Mutations in an antibody Fv directed at a DUF1858 protein

A helical glutamate near the C terminus stood out in the site on the target, a DUF1858 domain-containing protein from Bacillota, because the starting antibody Fv hydrogen-bonded to it through both backbone and side chain.

Target: MDFRSITVKECFDNPKAVAIIKEMAPSIMKYPIKLFNKKTCGEIFDLVVSKKILPEETAKKIEAAINEIL

Starting Fv: VH: EVQLVESGPGLVQPSQSLSITCTVSGFDLSYVSIHWVRQSPGKGLEWLGVIRITESTDYNAAFISRLSITKDNSKSQVFFKMNSLQPNDTAVYYCDRTITYRGREAYWGQGTLVTVSA VL: DVLMTQSPLSLPVSLGDQASISCRSSQTLVFYNGNNYLEWYLQKPGQSPKLLIYKASNRAYGVPDRFSGSGSGTDFTLKISRVEAEDLGVYYCFQTLYGQHTFGGGTKLEIK

A model of the two together, with the target as the first chain:
């Protein structure tokens, strides 16, 4: 199981993953995350990068960090 | 090919500092946490600490007062420094990484022997 | 710190025997998601440790299926169904659930 294939719900239910997101991209925590619970984290991170909400390098680092703790 | 190589001084005098460089290749250090482990005849394997992707660190509580781990992503190097060495710090020192993508793999350096003279 | 206790310290075997190694942790290694963050390593003479098992029961990449891990919570077992010469060495359990990771003391698998 990797970051891109888990759901947003699975990611945000994981306290180690939430801690990583809060540290590296706290601005994401201000969005209505629960509306996206059934989407994959890959889909959402591609969207936030394409909309320039999150720099691509930061998104890649968050993905790598979460993959280390899953 | 993923490689980690530790480079250290070999011999250290008592109460002096130890510096080891872990040079990595085959991956981008910016996206990987690096762990440090040592192995001695008296205590086997001991986890010493980690430097994370964010460059935050955690240290084994027994070493926290004398251990510092830093890195330079552009040089693909991780730096291990330990102060106040004593003869019981004689060990093989390793750096390592673990991958969980497509199943878990672990990559360890070959280790570097550090001897603290009596 | 989480204390990891292995038994036996030494396990003499004949080639072809089944071997069983125990690891006990002082705190539960089960995370909220049901995963047990317990690993098994083998260190052969003159080599760096190699990962065998992660999350208590999953074989790492390239590890033969004669190795199996089991257990949950605080009690874990590594089994080797038919010991081969290449399996000789020291086995370590290792917990990664807590931020201060800890190894067990090791179990030496050796020929009788």
């Amino acid at each position: 199981m990797d970051f891109r294939s888990i759901t947003v719900k699975e990611c945000f239910d994981n306290p180690k993953a939430v801690a990583i997101i809060k540290e590296m991209a706290p601005s994401i925590m201000k969005y209505p995350i629960k509306l996206f619970n059934k989407k994959t984290c890959g889909e959402i991170f591609d969207l936030v990068v394409s909309k320039k909400i999150l720099p691509e390098e930061t998104a890649k680092k968050i993905e790598a960090a979460i993959n280390e703790i899953l | 090919e993923v490689q980690l190589v530790e480079s250290g001084p070999g011999l250290v005098q008592p109460s002096q500092s130890l510096s080891i460089t872990c040079t990595v290749s085959g991956f981008d250090l910016s996206y990987v946490s690096i762990h440090w482990v040592r192995q001695s005849p008296g205590k086997g394997l001991e986890w010493l600490g980690v430097i994370r992707i964010t460059e935050s660190t955690d240290y084994n509580a027994a070493f926290i007062s004398r251990l510092s781990i830093t890195k330079d992503n552009s040089k693909s190097q991780v730096f291990f420094k330990m102060n106040s060495l004593q003869p019981n710090d004689t060990a093989v020192y390793y750096c390592d990484r673990t991958i969980t993508y497509r199943g878990r793999e672990a990559y360890w350096g070959q280790g570097t022997l550090v001897t603290v003279s009596a | 710190d989480v204390l990891m206790t292995q038994s036996p310290l030494s396990l003499p075997v004949s080639l072809g025997d089944q071997a069983s190694i125990s690891c006990r942790s002082s705190q539960t290694l089960v995370f909220y998601n049901g995963n047990n963050y317990l690993e098994w390593y083998l260190q052969k003479p003159g080599q760096s440790p190699k990962l065998l098992i992660y999350k208590a029961s999953n074989r790492a990449y390239g590890v033969p299926d004669r190795f199996s891990g089991s257990g949950s919570g605080t009690d874990f077992t590594l089994k080797i169904s038919r010991v081969e010469a290449e399996d000789l060495g020291v086995y370590y359990c290792f917990q990664t659930l807590y931020g201060q990771h800890t190894f067990g003391g090791g179990t030496k698998l050796e020929i009788k």

All structures, and all effects on binding, were computed rather than measured. H: and L: mark the heavy and light chains, numbered sequentially along each; unprefixed residues belong to the target.

The glutamate, E68, was held by H:S33. Nearby, H:Y31 and H:I53 covered the helix spanning K60 to A65, while the light chain reached D13 to K16 and the terminal L70. Each candidate was built on and compared with the current lead, initially the starting Fv.

The first candidate, L:K55F/L:L97W, ranked worse. Phenylalanine rested against L70 but gave up the lysine's hydrogen bond to its backbone. Tryptophan kept the backbone bond to K16 and settled against P15 and K16, which L:F31 ceased to contact, suggesting that one ring had displaced another.

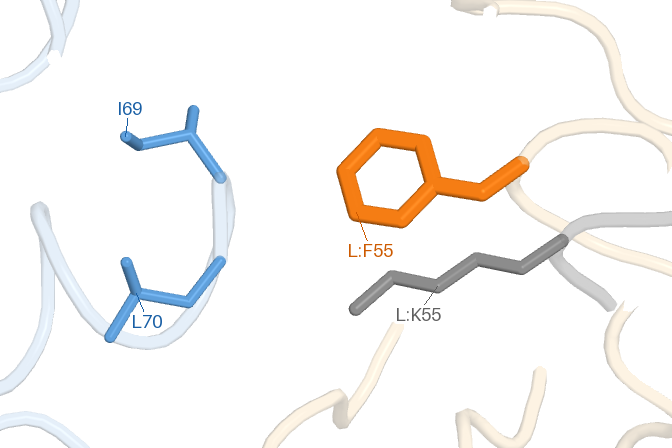
L:K55F beside I69 and L70, with the old side chain gray, the new one orange and target residues blue. Throughout, dashed lines are the polar contacts of just the one model drawn; the text goes by what most predictions agree on, which may be fewer bonds.

H:Y31S/H:R104W ranked far worse and yielded no reliable model of the complex. Serine was probably too small to replace the tyrosine ring against K60 and K61. H:R104 had only grazed E68, but its replacement may also have contributed.

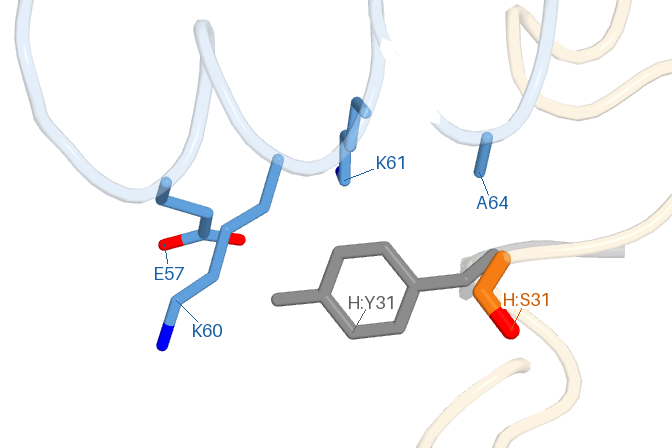
H:Y31S laid onto the earlier design's pose, near E57, K60, K61 and A64.

H:Y31F/H:Y101D was predicted to bind much more weakly. Phenylalanine preserved the packing against K60 and K61 and added A64, whereas aspartate lost the contact H:Y101 had made with D2. An acid may have been unwelcome near D2, although the missing hydroxyl at H:31 could also have mattered.

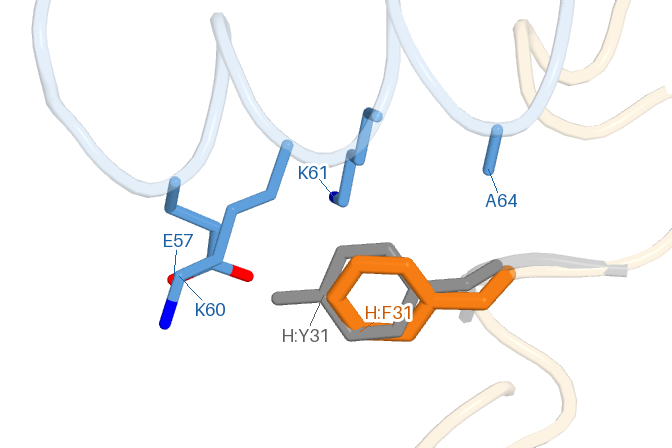
H:Y31F with E57, K60, K61 and A64.

H:T54R/L:F31E was computed to be highly unfavorable, and the Fv could not be placed with confidence. H:T54 had hydrogen-bonded to E23 and nestled against E23 and M24, a spot possibly too tight for arginine. Glutamate also removed the ring that had covered P15 and K16.

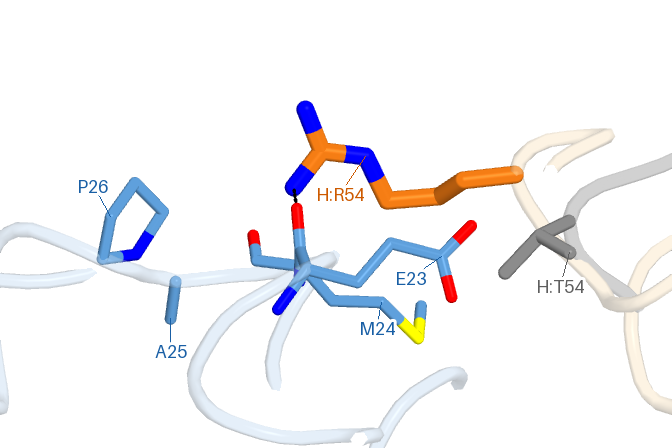
H:T54R with E23, M24, A25 and P26.

H:Y101R/L:L97F ranked far worse, with no dependable binding geometry. H:Y101 had leaned on D2, and L:L97 had bonded to K16 through its backbone. Arginine might have complemented D2 and phenylalanine retained that backbone group, so these contacts did not explain the result.

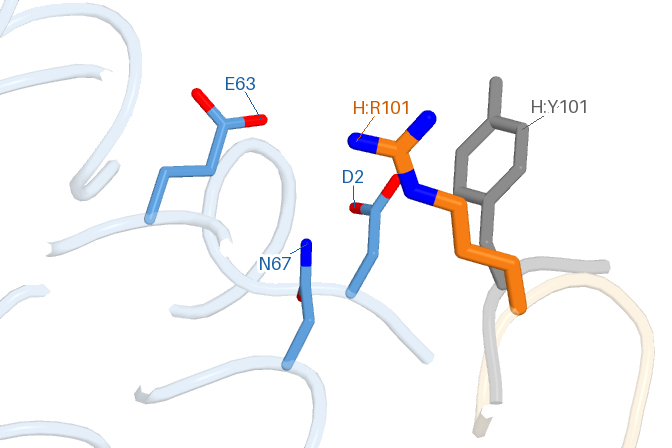
H:Y101R with D2, E63 and N67.

H:S30G/H:I53L was predicted to be severely damaging and left the complex uncertain. H:S30 had only brushed K61, while H:I53 had fitted against K61, A64 and A65. Leucine's different branching may have suited that surface poorly, or glycine may have loosened its loop.

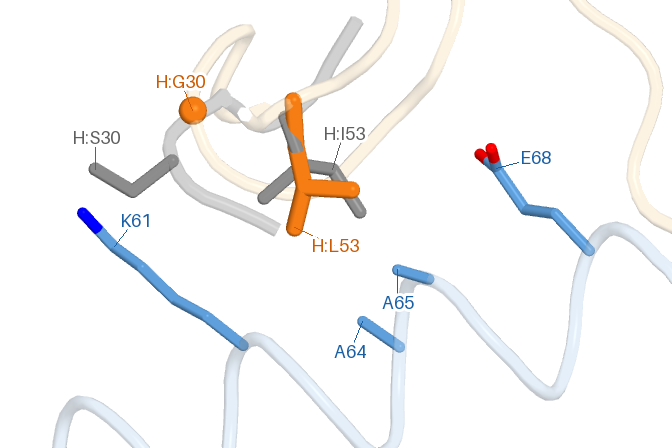
H:S30G/H:I53L with K61, A64, A65 and E68.

With H:I53V/H:T98L, the modelled interface deteriorated sharply and no credible arrangement emerged. Valine shortened the side chain facing K61, A64 and A65. H:T98 had made no consistent target contact, so any harm from leucine may have come through the shape of CDR-H3.

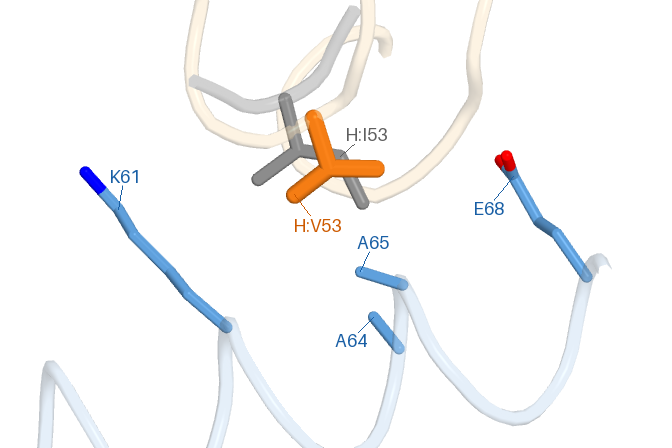
H:I53V with K61, A64, A65 and E68.

H:S33A/L:Y32W ranked far worse and produced no trustworthy complex. Alanine lacked the hydroxyl that had bonded to E68. Tryptophan replaced a tyrosine that had lain along D13, N14 and P15 and hydrogen-bonded to the D13 and N14 backbone. Either change could have removed an anchor.

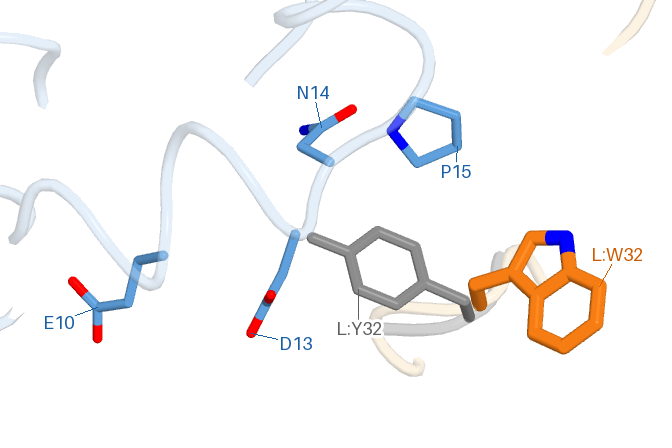
L:Y32W laid onto the earlier design's pose, near E10, D13, N14 and P15.

H:S30T/L:F31D was predicted to bind more weakly. Threonine lightly touched E57 and K61, H:Y31 gained packing and a hydrogen bond with E57, and the L:T96 backbone bonded to K16. Aspartate, however, abandoned P15 and K16, suggesting that this patch preferred a nonpolar ring despite the lysine's charge.

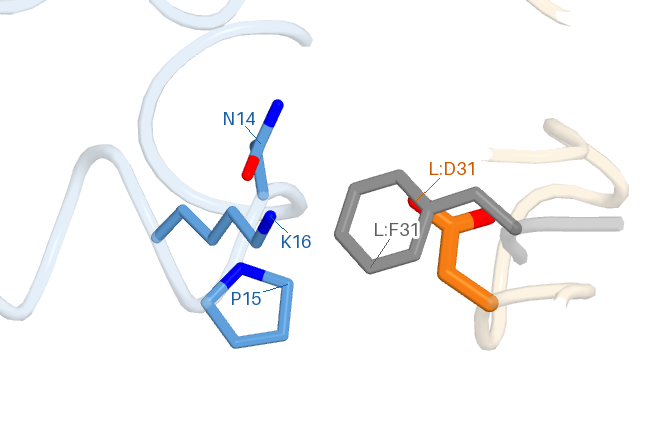
L:F31D with N14, P15 and K16.

H:S30T/H:S56R ranked better and became the current lead. H:S56 had made no lasting target contact, but arginine was long enough to lie against E23 and form a salt bridge, a plausible source of the gain. Threonine again skimmed E57 and K61, and H:Y31 again engaged E57, so it may have helped too.

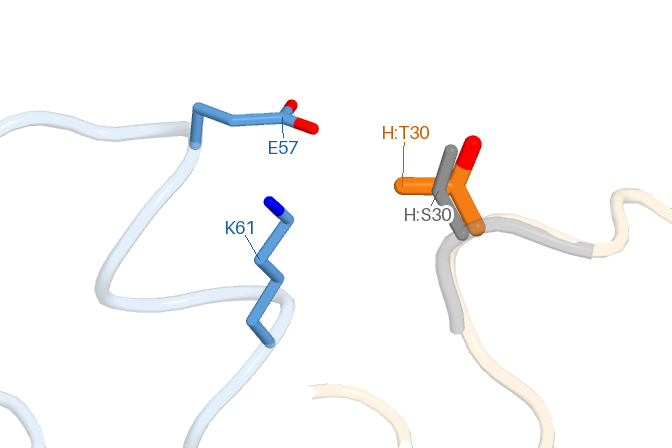
H:S30T with E57 and K61.

With H:Y101Q/L:N33R, the modelled interface improved, and both mutations were carried forward in the current lead. H:Y101, by then resting against N67, gave way to a glutamine that hydrogen-bonded to the M1 backbone. Where asparagine had been unengaged, L:R33 contacted M1 and formed a salt bridge with E10. L:Y32 traded its N14 backbone bond and P15 packing for an E10 backbone bond and packing against E10 and L70. Both longer polar side chains thus found partners, though their contributions could not be separated.

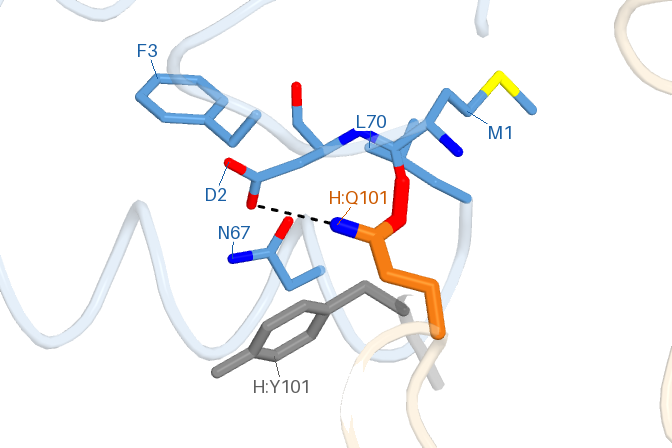
H:Y101Q with M1, D2, F3, N67 and L70.

H:I53V/L:F31D was computed to be strongly unfavorable. Valine retained K61 and A65 but lost isoleucine's contacts with A64 and E68. Aspartate again left P15 and K16 uncovered, and L:Y32 slid from E10 and L70 back toward D13, N14 and P15. The recurrence pointed to the missing ring at L:31 as a liability.

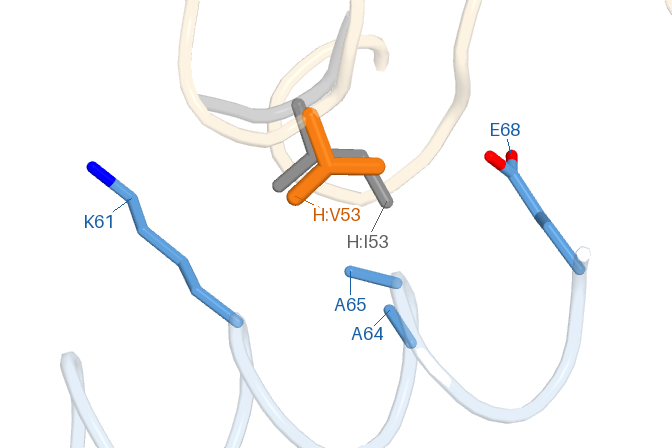
H:I53V with K61, A64, A65 and E68.

H:T98P/L:Y37F ranked worse. H:T98 sat against E68 in the current lead, but proline scarcely reached it. Without its hydroxyl, L:F37 lost the L70 backbone bond and only grazed I69 and L70. L:Y32 also lost packing against E10 and L70, and a new bond from H:Q101 to the L70 backbone apparently did not compensate.

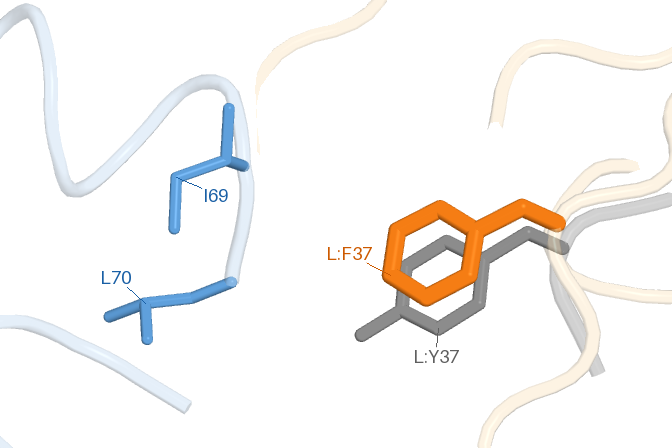
L:Y37F with I69 and L70.

H:I53V/L:V30Q was predicted to be tolerated, ranking about level with the current lead, which was retained. Valine again lost A64 and E68, and H:T54 lost its packing against E23, while neither residue at L:30 engaged the target. Unless glutamine compensated indirectly, valine cost little, which shifted suspicion in the earlier pairings toward H:T98L and L:F31D.

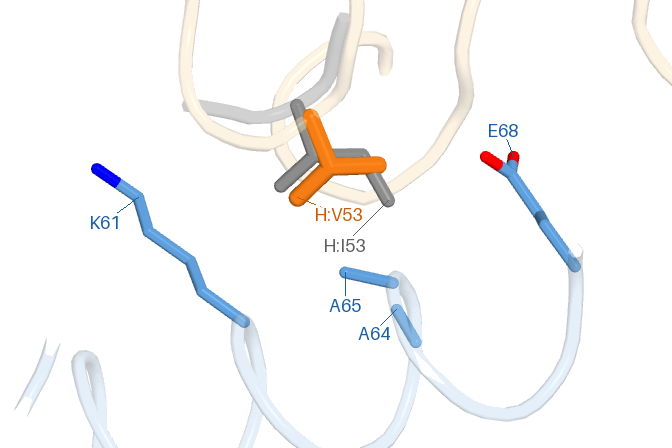
H:I53V with K61, A64, A65 and E68.

H:V32E/L:R33S was predicted to bind far more weakly. Glutamate placed a negative charge close to E68, which valine had merely brushed. Serine surrendered the E10 salt bridge and the M1 contact, and L:Y32 no longer lay against E10 and L70. Added repulsion and lost attraction were both likely causes.

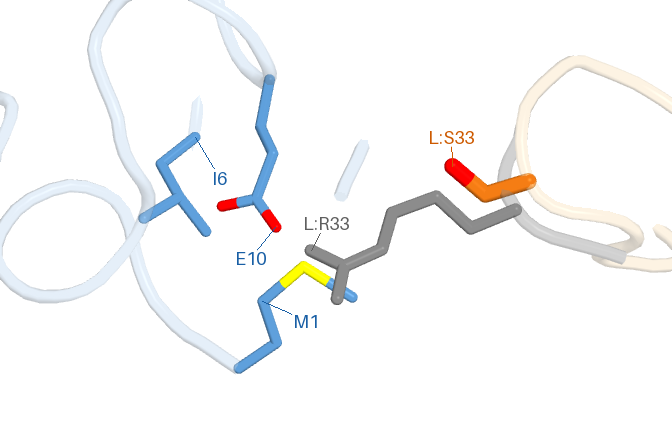
L:R33S with M1, I6 and E10.

H:V32A/H:T57K left the ranking essentially unchanged and was not adopted. Alanine, like valine, made only marginal contact with E68, suggesting that charge mattered more than a modest loss of bulk there. Neither threonine nor lysine at H:57 engaged the target, so the added positive charge found no partner.

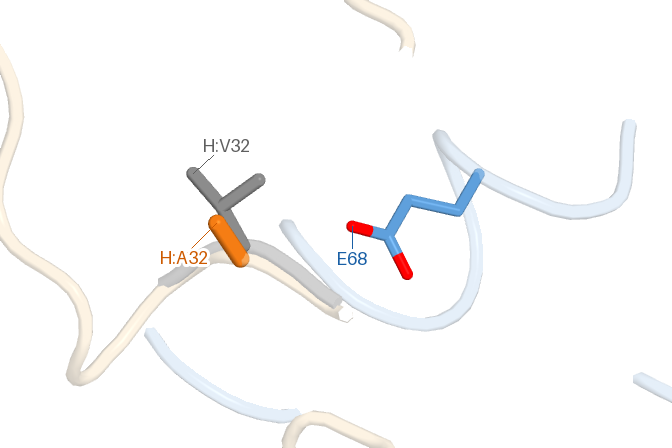
H:V32A beside E68.

L:Y37A/L:L97P ranked far worse. Alanine lost both the hydrogen bond and the packing that tyrosine had made with L70. Proline, which has no backbone NH and restricts loop shape, lost the bond to K16. L:F31 also released P15 and L:Y32 released L70, consistent with a wider loosening of the light chain.

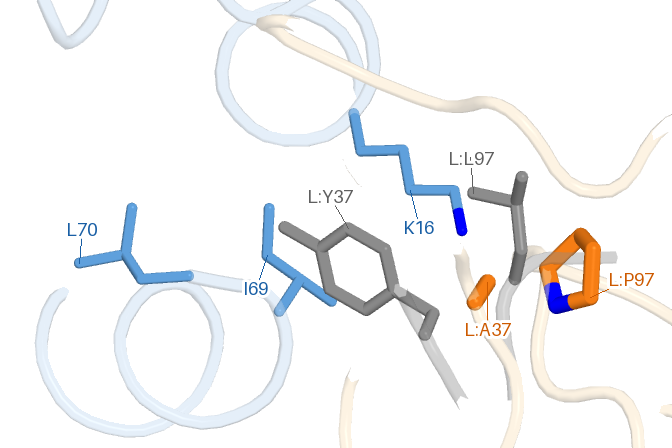
L:Y37A/L:L97P with K16, I69 and L70.

The best design overall carried H:S30T/H:S56R/H:Y101Q/L:N33R. It ranked far better than the starting Fv, and its interface was predicted with confidence.

Final Fv: VH: EVQLVESGPGLVQPSQSLSITCTVSGFDLTYVSIHWVRQSPGKGLEWLGVIRITERTDYNAAFISRLSITKDNSKSQVFFKMNSLQPNDTAVYYCDRTITQRGREAYWGQGTLVTVSA VL: DVLMTQSPLSLPVSLGDQASISCRSSQTLVFYRGNNYLEWYLQKPGQSPKLLIYKASNRAYGVPDRFSGSGSGTDFTLKISRVEAEDLGVYYCFQTLYGQHTFGGGTKLEIK

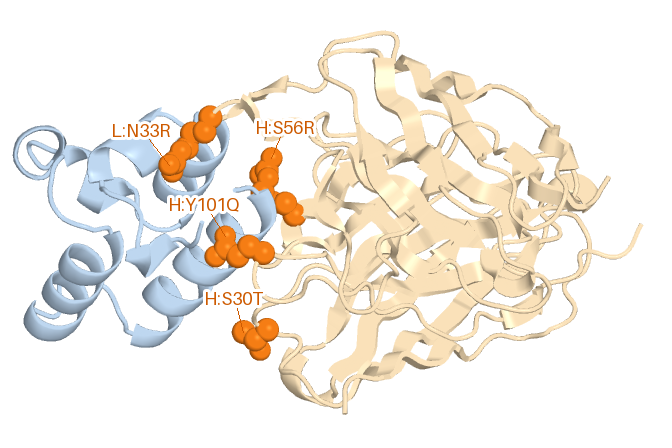
The final complex, with the target pale blue, the binder pale orange and side chains that differ from the start as orange spheres.

Because mutations came in pairs, the preferences of individual positions remained inferences. On the heavy chain, the predictions favored a small hydroxyl at H:33 for E68, with threonines at H:98 and H:100 beside it, tyrosine at H:31 across K60 and K61, and isoleucine or possibly valine at H:53 against K61 and A65. Threonine suited H:30 beside K61 and H:54 beside E23 and M24, and glutamine at H:101 reached the M1 backbone.

On the light chain, they favored phenylalanine at L:31 over P15 and K16, tyrosine at L:32 along E10, D13 and N14, and leucine at L:97 with its backbone bonded to K16. The L70 backbone called for hydrogen-bond donors, supplied by L:Y37 and L:K55.

Both predicted gains included an arginine placed within reach of a target glutamate, H:R56 for E23 and L:R33 for E10, whereas arginine at the already engaged H:54 or H:101 appeared only in candidates that ranked far worse. The predictions also argued against acids at L:31, H:32 or H:101, aromatic rings or proline at L:97, and removing the donors that held E68 and L70.